Engineer: One side chain stands out in the site on the target, Killer protein: a lone acid on a strand, beside helices rich in threonine. What does a binder need here? I have the two sequences, each numbered straight along its chain.
Target: MAIVSFKHKGLKLFYTTGSTKAIRPDHVKKLRVILTALTSATTPDMLRAPAFKMHPLKGELTGYYSIWVNGNWRVTFRFIGTDVELVDYQDYH
Starting nanobody, our first baseline: DVQLQASGGGSVQAGGSLRLSCVASQNILGIFAMGWYRQVPGSQRERVALIVNFGTFYAGSVEGRFTISRDNAKNSIYLQMNNLKPEDSAVYYCRAFRDRSYWGQGTQVTVSS

Backbone model:
Amino acid sequence: MAIVSFKHKGLKLFYTTGSTKAIRPDHVKKLRVILTALTSATTPDMLRAPAFKMHPLKGELTGYYSIWVNGNWRVTFRFIGTDVELVDYQDYH
Amino acid sequence: DVQLQASGGGSVQAGGSLRLSCVASQNILGIFAMGWYRQVPGSQRERVALIVNFGTFYAGSVEGRFTISRDNAKNSIYLQMNNLKPEDSAVYYCRAFRDRSYWGQGTQVTVSS
Repeated sequence: MAIVSFKHKGLKLFYTTGSTKAIRPDHVKKLRVILTALTSATTPDMLRAPAFKMHPLKGELTGYYSIWVNGNWRVTFRFIGTDVELVDYQDYH
Repeated sequence: DVQLQASGGGSVQAGGSLRLSCVASQNILGIFAMGWYRQVPGSQRERVALIVNFGTFYAGSVEGRFTISRDNAKNSIYLQMNNLKPEDSAVYYCRAFRDRSYWGQGTQVTVSS
């Protein structure tokens, strides 16, 4: 499993360079754990850790999944084959 | 587009070592992840190693024997393969992730017992 694309430019920058410019400081540790899991997992089942609260989205985001970051913040993504794509990071209030 | 050229394959005896190289046609500073994959005939490509800003990741079957590294100045990644086994025989491909996924041409690794 690997991340093949991002929707969120700041998260992409964090992933590629470590820059936290567009990342909340209190999310940095959790985002590393989430991005590590999205990069290293060999099966989708490895993403079902309890701390992730992973669940499918509905409506216009049908086909996407959500992983809990903190508060109302989520990482969302879609599977493409054995990889993940369109990784986003946003506040869902 | 990113073009990738893999090299360093060859034949070795079991227990031997090889080093694979992959050179990108563009500056790899804009490439957020790169990796090595392998394929035997009749199977899907499997991830062997991946390198990103905050870490490296390995298949369980190669952990402790293979080391991925990245040289941004040379626009290259490497795979140091030690203690090679016959089951490591495959075509090895490098992969880069930028705006999308890009694949290099394969390089054959053959490990004889």

Analyst: That acid is the target's Asp83, and the binder's Arg95, in CDR3, forms a salt bridge with it. Around this pair, binder Phe32, Phe54, Phe57 and Phe97 cover mostly apolar and threonine surface. Everything here, structures and outcomes alike, is computed; no assay has tested any of it.

Engineer: The first variant combines p.Phe54Trp and p.Phe57Leu in CDR2 with p.Arg98Gln in CDR3. What do the old residues do?

Analyst: Phe54 packs against target Tyr15 and Leu35, Phe57 covers Thr36, Thr39 and Ser40, and Arg98 only grazes Val4 and Lys12. The variant is predicted to bind more weakly, so the baseline stays. The model finds no dependable placement for the new side chains. Tryptophan's extra bulk may fit poorly at 54, but three changes share the result.

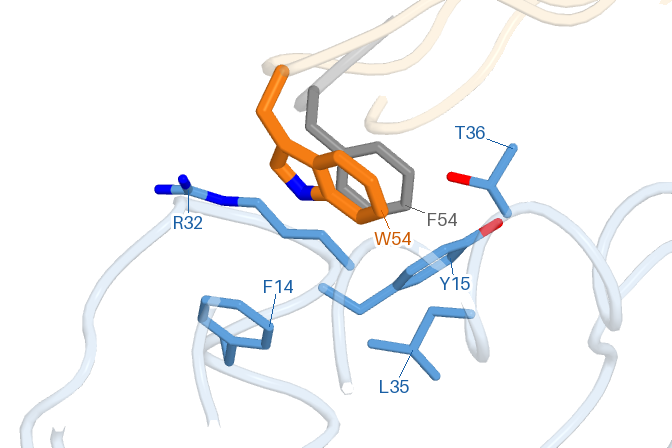
Close-up of p.Phe54Trp, with the old side chain gray, the new one orange and target residues Phe14, Tyr15, Arg32, Leu35 and Thr36 blue. In every panel, a dashed line is a polar contact in that particular model; the text goes by what most predictions agree on, which may be fewer bonds.

Engineer: Next come p.Phe32Tyr in CDR1, p.Asn53Asp in CDR2 and p.Asp99Thr in CDR3.

Analyst: Phe32 sits against target Phe6, Lys12, Tyr15 and Thr16. Asn53 touches Thr16 and Thr17 and hydrogen-bonds to the backbone of Thr17, while Asp99 lightly meets Val4. Predicted affinity is lower, and the baseline holds. The new contacts can't be read with confidence. One plausible factor is the negative charge that aspartate brings to a spot where a neutral side chain was working.

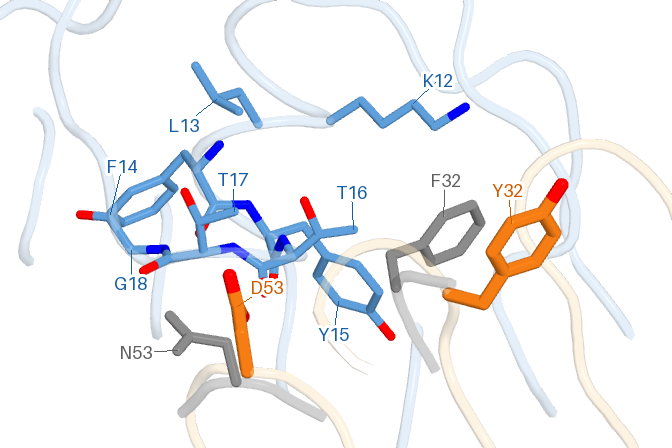
Close-up of p.Phe32Tyr and p.Asn53Asp, laid onto the earlier design's pose, near target residues Lys12, Tyr15, Thr16 and Thr17.

Engineer: Now p.Phe32Tyr again, this time with p.Phe54Met and p.Arg98Lys.

Analyst: The old residues are the Phe32 and Phe54 described above, plus Arg98 with its faint touch on Val4 and Lys12. These changes together are predicted to destabilize the complex, and we keep the baseline. Again the modelled interface is too uncertain to interpret. Methionine lacks the aromatic ring that Phe54 offers Tyr15, which may matter, though the variant doesn't isolate it.

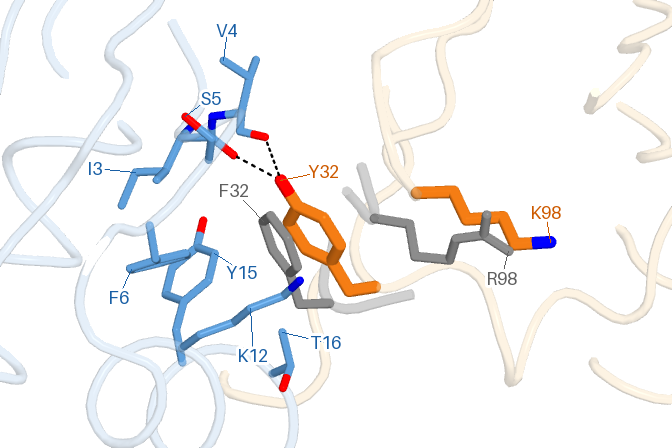
Close-up of p.Phe32Tyr and p.Arg98Lys, near target residues Val4, Phe6, Lys12, Tyr15 and Thr16.

Engineer: What about three CDR2 changes at once: p.Asn53Glu, p.Phe54Leu and p.Phe57Ala?

Analyst: They replace the Thr17 backbone hydrogen bond of Asn53, the packing of Phe54 on Tyr15 and Leu35, and the cover Phe57 gives Thr36, Thr39 and Ser40. The variant is expected to reduce affinity, so it isn't carried forward. No new contact is reliable. Alanine leaves little side chain to cover the helix at 57, a likely contributor among the three.

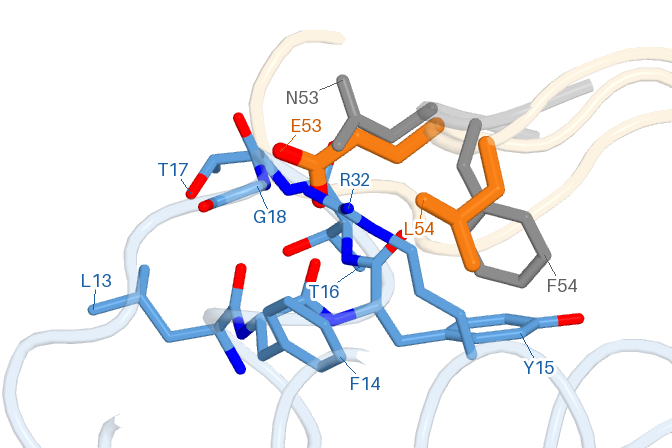
Close-up of p.Asn53Glu and p.Phe54Leu, laid onto the earlier design's pose, near target residues Phe14, Tyr15, Thr16 and Thr17.

Engineer: The next variant has p.Leu50Met and p.Phe54Tyr in CDR2 and p.Arg95Ile in CDR3.

Analyst: Leu50 rests on target Thr39, Phe54 on Tyr15 and Leu35, and Arg95 pairs with Asp83. The prediction is weaker binding, and the baseline is unchanged. The replacements have no trustworthy placement. Isoleucine has no charge to offer Asp83, which probably hurts, but the other two changes may contribute.

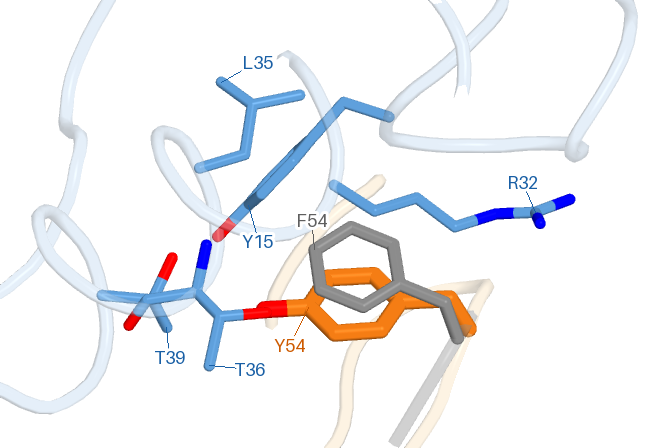
Close-up of p.Phe54Tyr, laid onto the earlier design's pose, near target residues Tyr15, Arg32, Leu35, Thr36 and Thr39.

Engineer: Then p.Phe57Trp with p.Asp99Ile.

Analyst: Phe57 lies over Thr36, Thr39 and Ser40, and Asp99 brushes Val4. This pair is predicted to bind more weakly than the baseline, which remains in place. The model doesn't settle on how either new residue meets the target. Tryptophan may simply be too large for the space phenylalanine fills, although the change at 99 came with it.

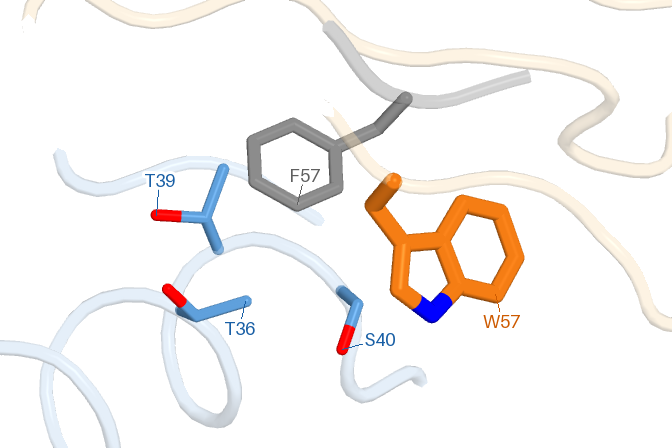
Close-up of p.Phe57Trp, near target residues Thr36, Thr39 and Ser40.

Engineer: And p.Phe57Glu, alone?

Analyst: The same packing on Thr36, Thr39 and Ser40 is at stake. Predicted affinity is lower, and this time one change accounts for it; the baseline stands. Glu57 has no confidently modelled contacts. The likely reason is that a charged side chain replaces an apolar one that was covering the helix.

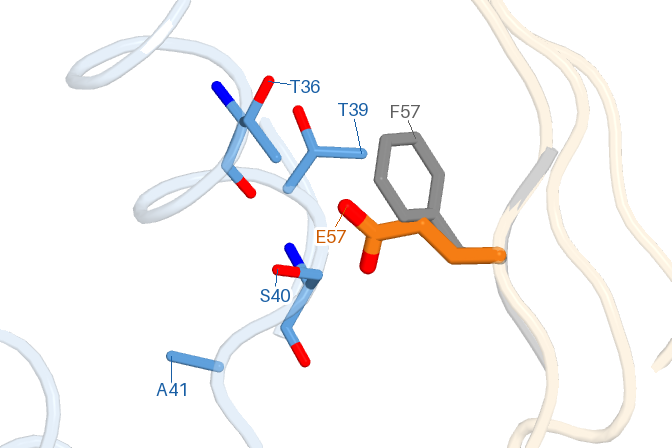
Close-up of p.Phe57Glu, laid onto the earlier design's pose, near target residues Thr36, Thr39, Ser40 and Ala41.

Engineer: How does p.Ile31Phe in CDR1 do with p.Asn53Phe and p.Arg98Ser?

Analyst: Ile31 has no steady target contact, Asn53 touches Thr16 and Thr17 and hydrogen-bonds to the Thr17 backbone, and Arg98 makes only its light contact. The variant is predicted to destabilize the complex, leaving the baseline as it was. Its interface can't be read reliably. Phenylalanine at 53 cannot make the side-chain hydrogen bond that asparagine makes, a possible cause within a mixed result.

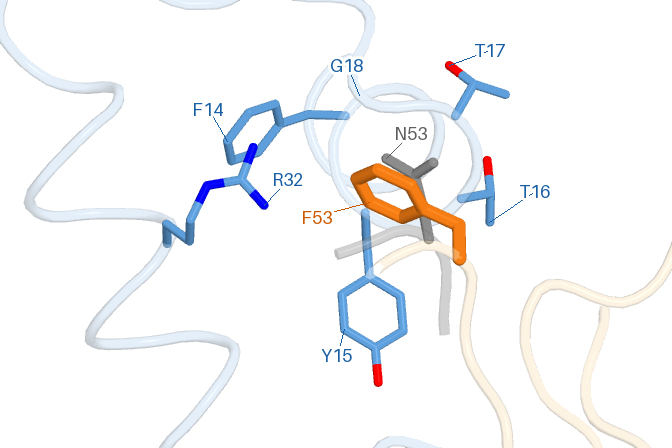
Close-up of p.Asn53Phe, near target residues Phe14, Tyr15, Thr16, Thr17 and Gly18.

Engineer: Next, p.Phe32Tyr with p.Phe97Tyr, in CDR1 and CDR3.

Analyst: Phe32 covers Phe6, Lys12, Tyr15 and Thr16, while Phe97 packs against Ala2 and Val4. Together the tyrosines are expected to reduce affinity, and the baseline carries on. Neither has a dependable placement. Each adds a polar hydroxyl next to partly apolar surface, which may be unfavorable.

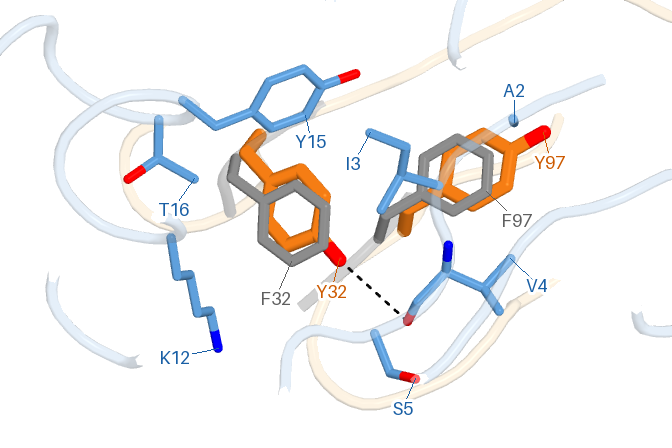
Close-up of p.Phe32Tyr and p.Phe97Tyr, near target residues Ala2, Val4, Lys12, Tyr15 and Thr16.

Engineer: What if 97 changes alone, as p.Phe97Ile?

Analyst: The old ring packs on Ala2 and Val4. The variant is predicted to bind much more tightly and becomes the new baseline. Ile97 keeps Val4 but not Ala2, and binder Phe32 now reaches Val4 too. A smaller apolar side chain seems to suit this spot, though so few contact changes don't explain so large a gain.

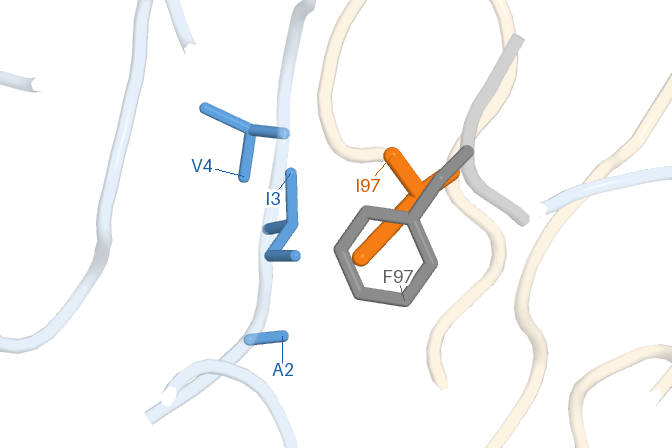
Close-up of p.Phe97Ile, near target residues Ala2, Ile3 and Val4.

Engineer: On that new baseline, p.Phe32Arg comes with p.Arg95Leu.

Analyst: Phe32 now touches Val4, Phe6, Lys12, Tyr15 and Thr16, and Arg95 holds its salt bridge with Asp83. Predicted affinity is far lower, so the Ile97 design stays the baseline. No clear interface emerges. Charge offers a likely reason: the variant puts a positive group near Lys12 and removes one facing Asp83. The two effects can't be separated.

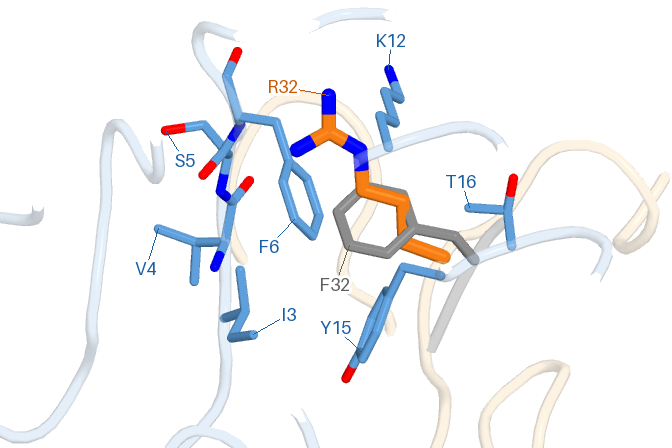
Close-up of p.Phe32Arg, laid onto the earlier design's pose, near target residues Val4, Phe6, Lys12, Tyr15 and Thr16.

Engineer: Back in CDR2, the next variant pairs p.Asn53Tyr with p.Phe57Leu.

Analyst: Asn53 touches Thr16 and Thr17 and hydrogen-bonds to both backbones; Phe57 covers Thr36, Thr39 and Ser40. The pair is predicted to stabilize the complex, and it becomes the baseline. Tyr53 keeps the Thr17 backbone bond and packs on Thr16, Thr17 and Gly18, while Leu57 keeps only Thr39. Binder Tyr37 gains packing and a backbone hydrogen bond at Met1, and Arg47 also packs there. In exchange, Phe32 loses Val4, Phe54 loses Leu35 and Arg47 loses a bond to the Ser40 backbone. Tyrosine's larger surface probably helps, but the credit is shared.

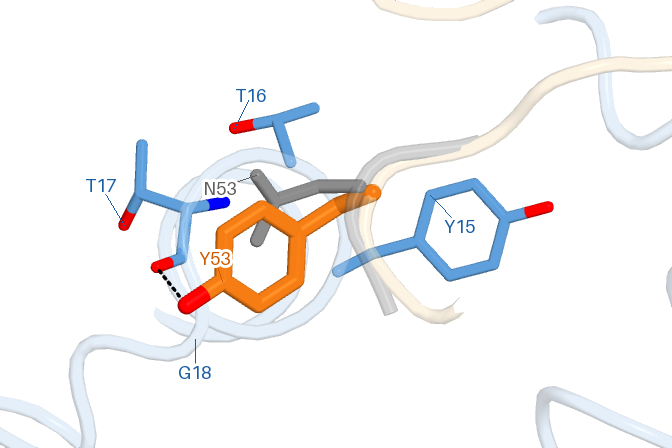
Close-up of p.Asn53Tyr, near target residues Tyr15, Thr16, Thr17 and Gly18.

Engineer: And p.Tyr53Glu by itself?

Analyst: It replaces the tyrosine that packs on Thr16, Thr17 and Gly18 and bonds to the Thr17 backbone. The prediction is much weaker binding, and Tyr53 stays in the baseline. Glu53 has no reliable modelled contacts. Losing the aromatic ring while adding a charge is the likely reason.

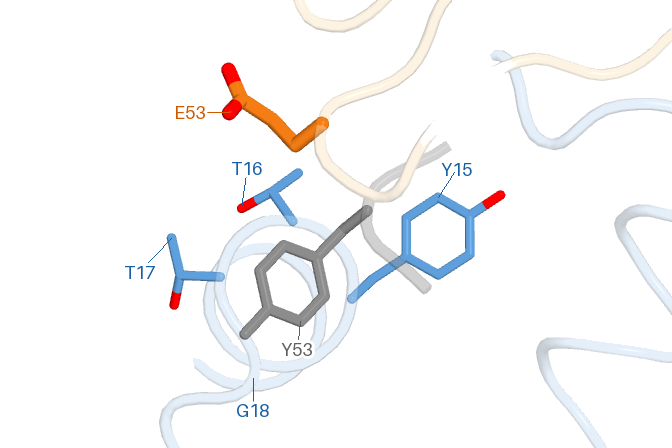
Close-up of p.Tyr53Glu, near target residues Tyr15, Thr16, Thr17 and Gly18.

Engineer: Now p.Gly30Lys in CDR1 with p.Val52Thr in CDR2.

Analyst: Gly30 has no steady contact, and Val52 makes slight ones with Tyr15 and Thr39. The variant is expected to reduce affinity, so the baseline doesn't move. Lys30 still finds no steady partner, though Thr52 packs on Tyr15. Phe32 gains Val4, and Phe54 trades Thr36 for Phe14 and Leu35; Tyr37 loses its packing on Met1, and Arg47 a hydrogen bond to Ser40. With gains and losses this mixed, the contacts don't explain the result.

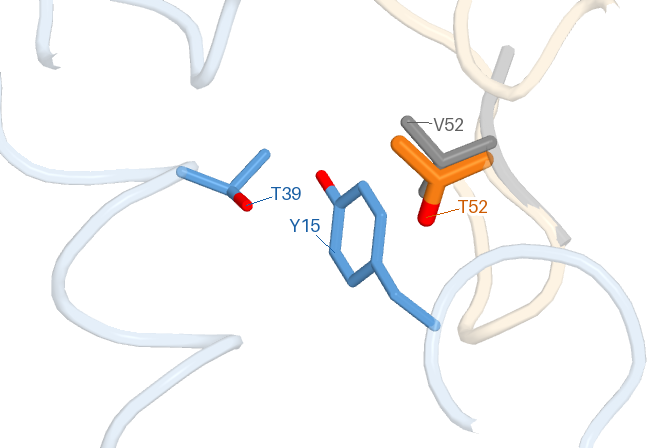
Close-up of p.Val52Thr, near target residues Tyr15 and Thr39.

Engineer: What does p.Arg98Ser do alone?

Analyst: Arg98 has only a faint contact with Lys12. Predicted affinity is essentially unchanged, and the baseline is kept. Ser98 has the same faint contact, while Phe32 loses its packing on Phe6. The arginine side chain probably had little to lose here.

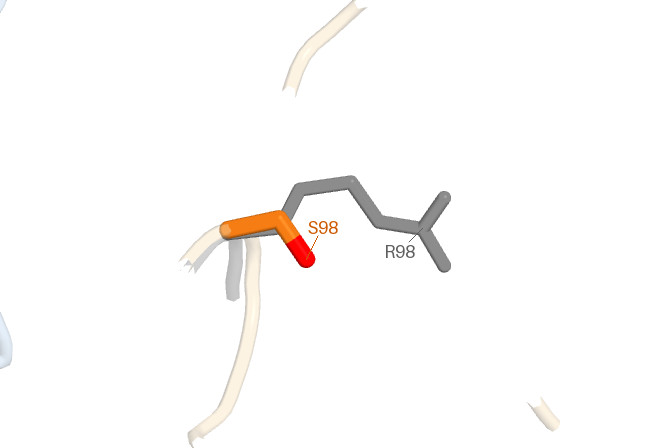
Close-up of p.Arg98Ser, with no target residue close enough to be drawn.

Engineer: Then three neighbors in CDR1: p.Leu29Gly, p.Gly30Lys and p.Ile31Phe.

Analyst: None of the old residues has a steady target contact. Even so, the trio is predicted to bind more tightly and becomes the baseline. Lys30 lightly meets Thr16; Gly29 and Phe31 still have no steady contact. Phe32 gains Ile3 and Val4, and the backbone of Arg98 hydrogen-bonds to Lys12. The benefit may therefore be indirect, through neighboring residues, and no single change can claim it.

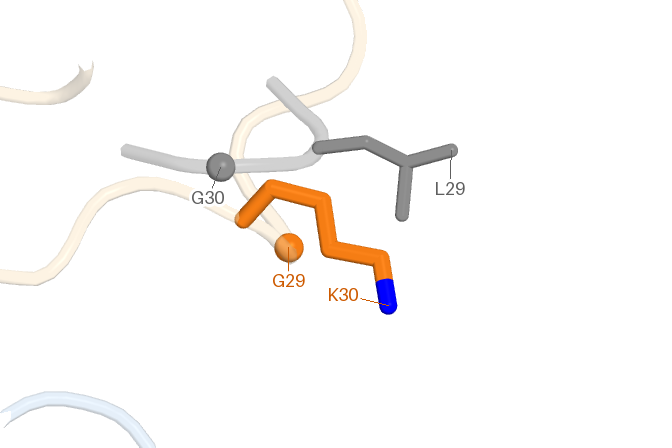
Close-up of p.Leu29Gly and p.Gly30Lys, with no target residue close enough to be drawn.

Engineer: So where does the baseline end up?

Analyst: This last variant is the overall best, with far higher predicted affinity than the starting design. It carries Gly29, Lys30, Phe31, Tyr53, Leu57 and Ile97.
Final design: DVQLQASGGGSVQAGGSLRLSCVASQNIGKFFAMGWYRQVPGSQRERVALIVYFGTLYAGSVEGRFTISRDNAKNSIYLQMNNLKPEDSAVYYCRAIRDRSYWGQGTQVTVSS

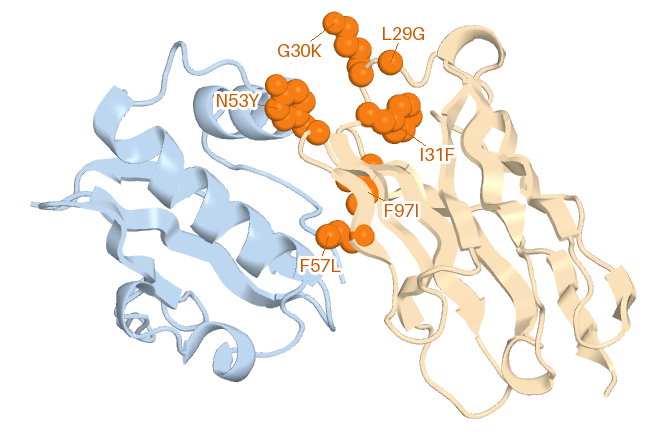
The whole final complex, with the target pale blue, the binder pale orange and the side chains that differ from the start shown as orange spheres.

Engineer: What does this target want from a binder?

Analyst: The predictions favor an apolar aromatic at 32, set against Ile3, Val4, Phe6, Lys12, Tyr15 and Thr16. Tyrosine and arginine there appear only in weaker variants, always with other changes. At 53, tyrosine is favored for covering Thr16, Thr17 and Gly18; glutamate in its place is clearly unfavorable. Position 54 favors phenylalanine against Tyr15 and Thr36, since tryptophan, tyrosine, methionine and leucine all sit in weaker combinations.

At 95, keep a positive charge for Asp83; both apolar replacements come in weaker variants, though never alone. At 97, the predictions favor isoleucine over phenylalanine, beside Val4. Position 57 should avoid glutamate, while leucine appears in both a weaker and a stronger combination, so its own effect is open. Framework Tyr37 and Arg47 are worth keeping for their modelled hydrogen bonds around Met1, Thr39 and Ser40, although neither is varied. The side chain at 98 looks tolerant, at least to serine. The CDR1 trio is best kept together until its parts are separated.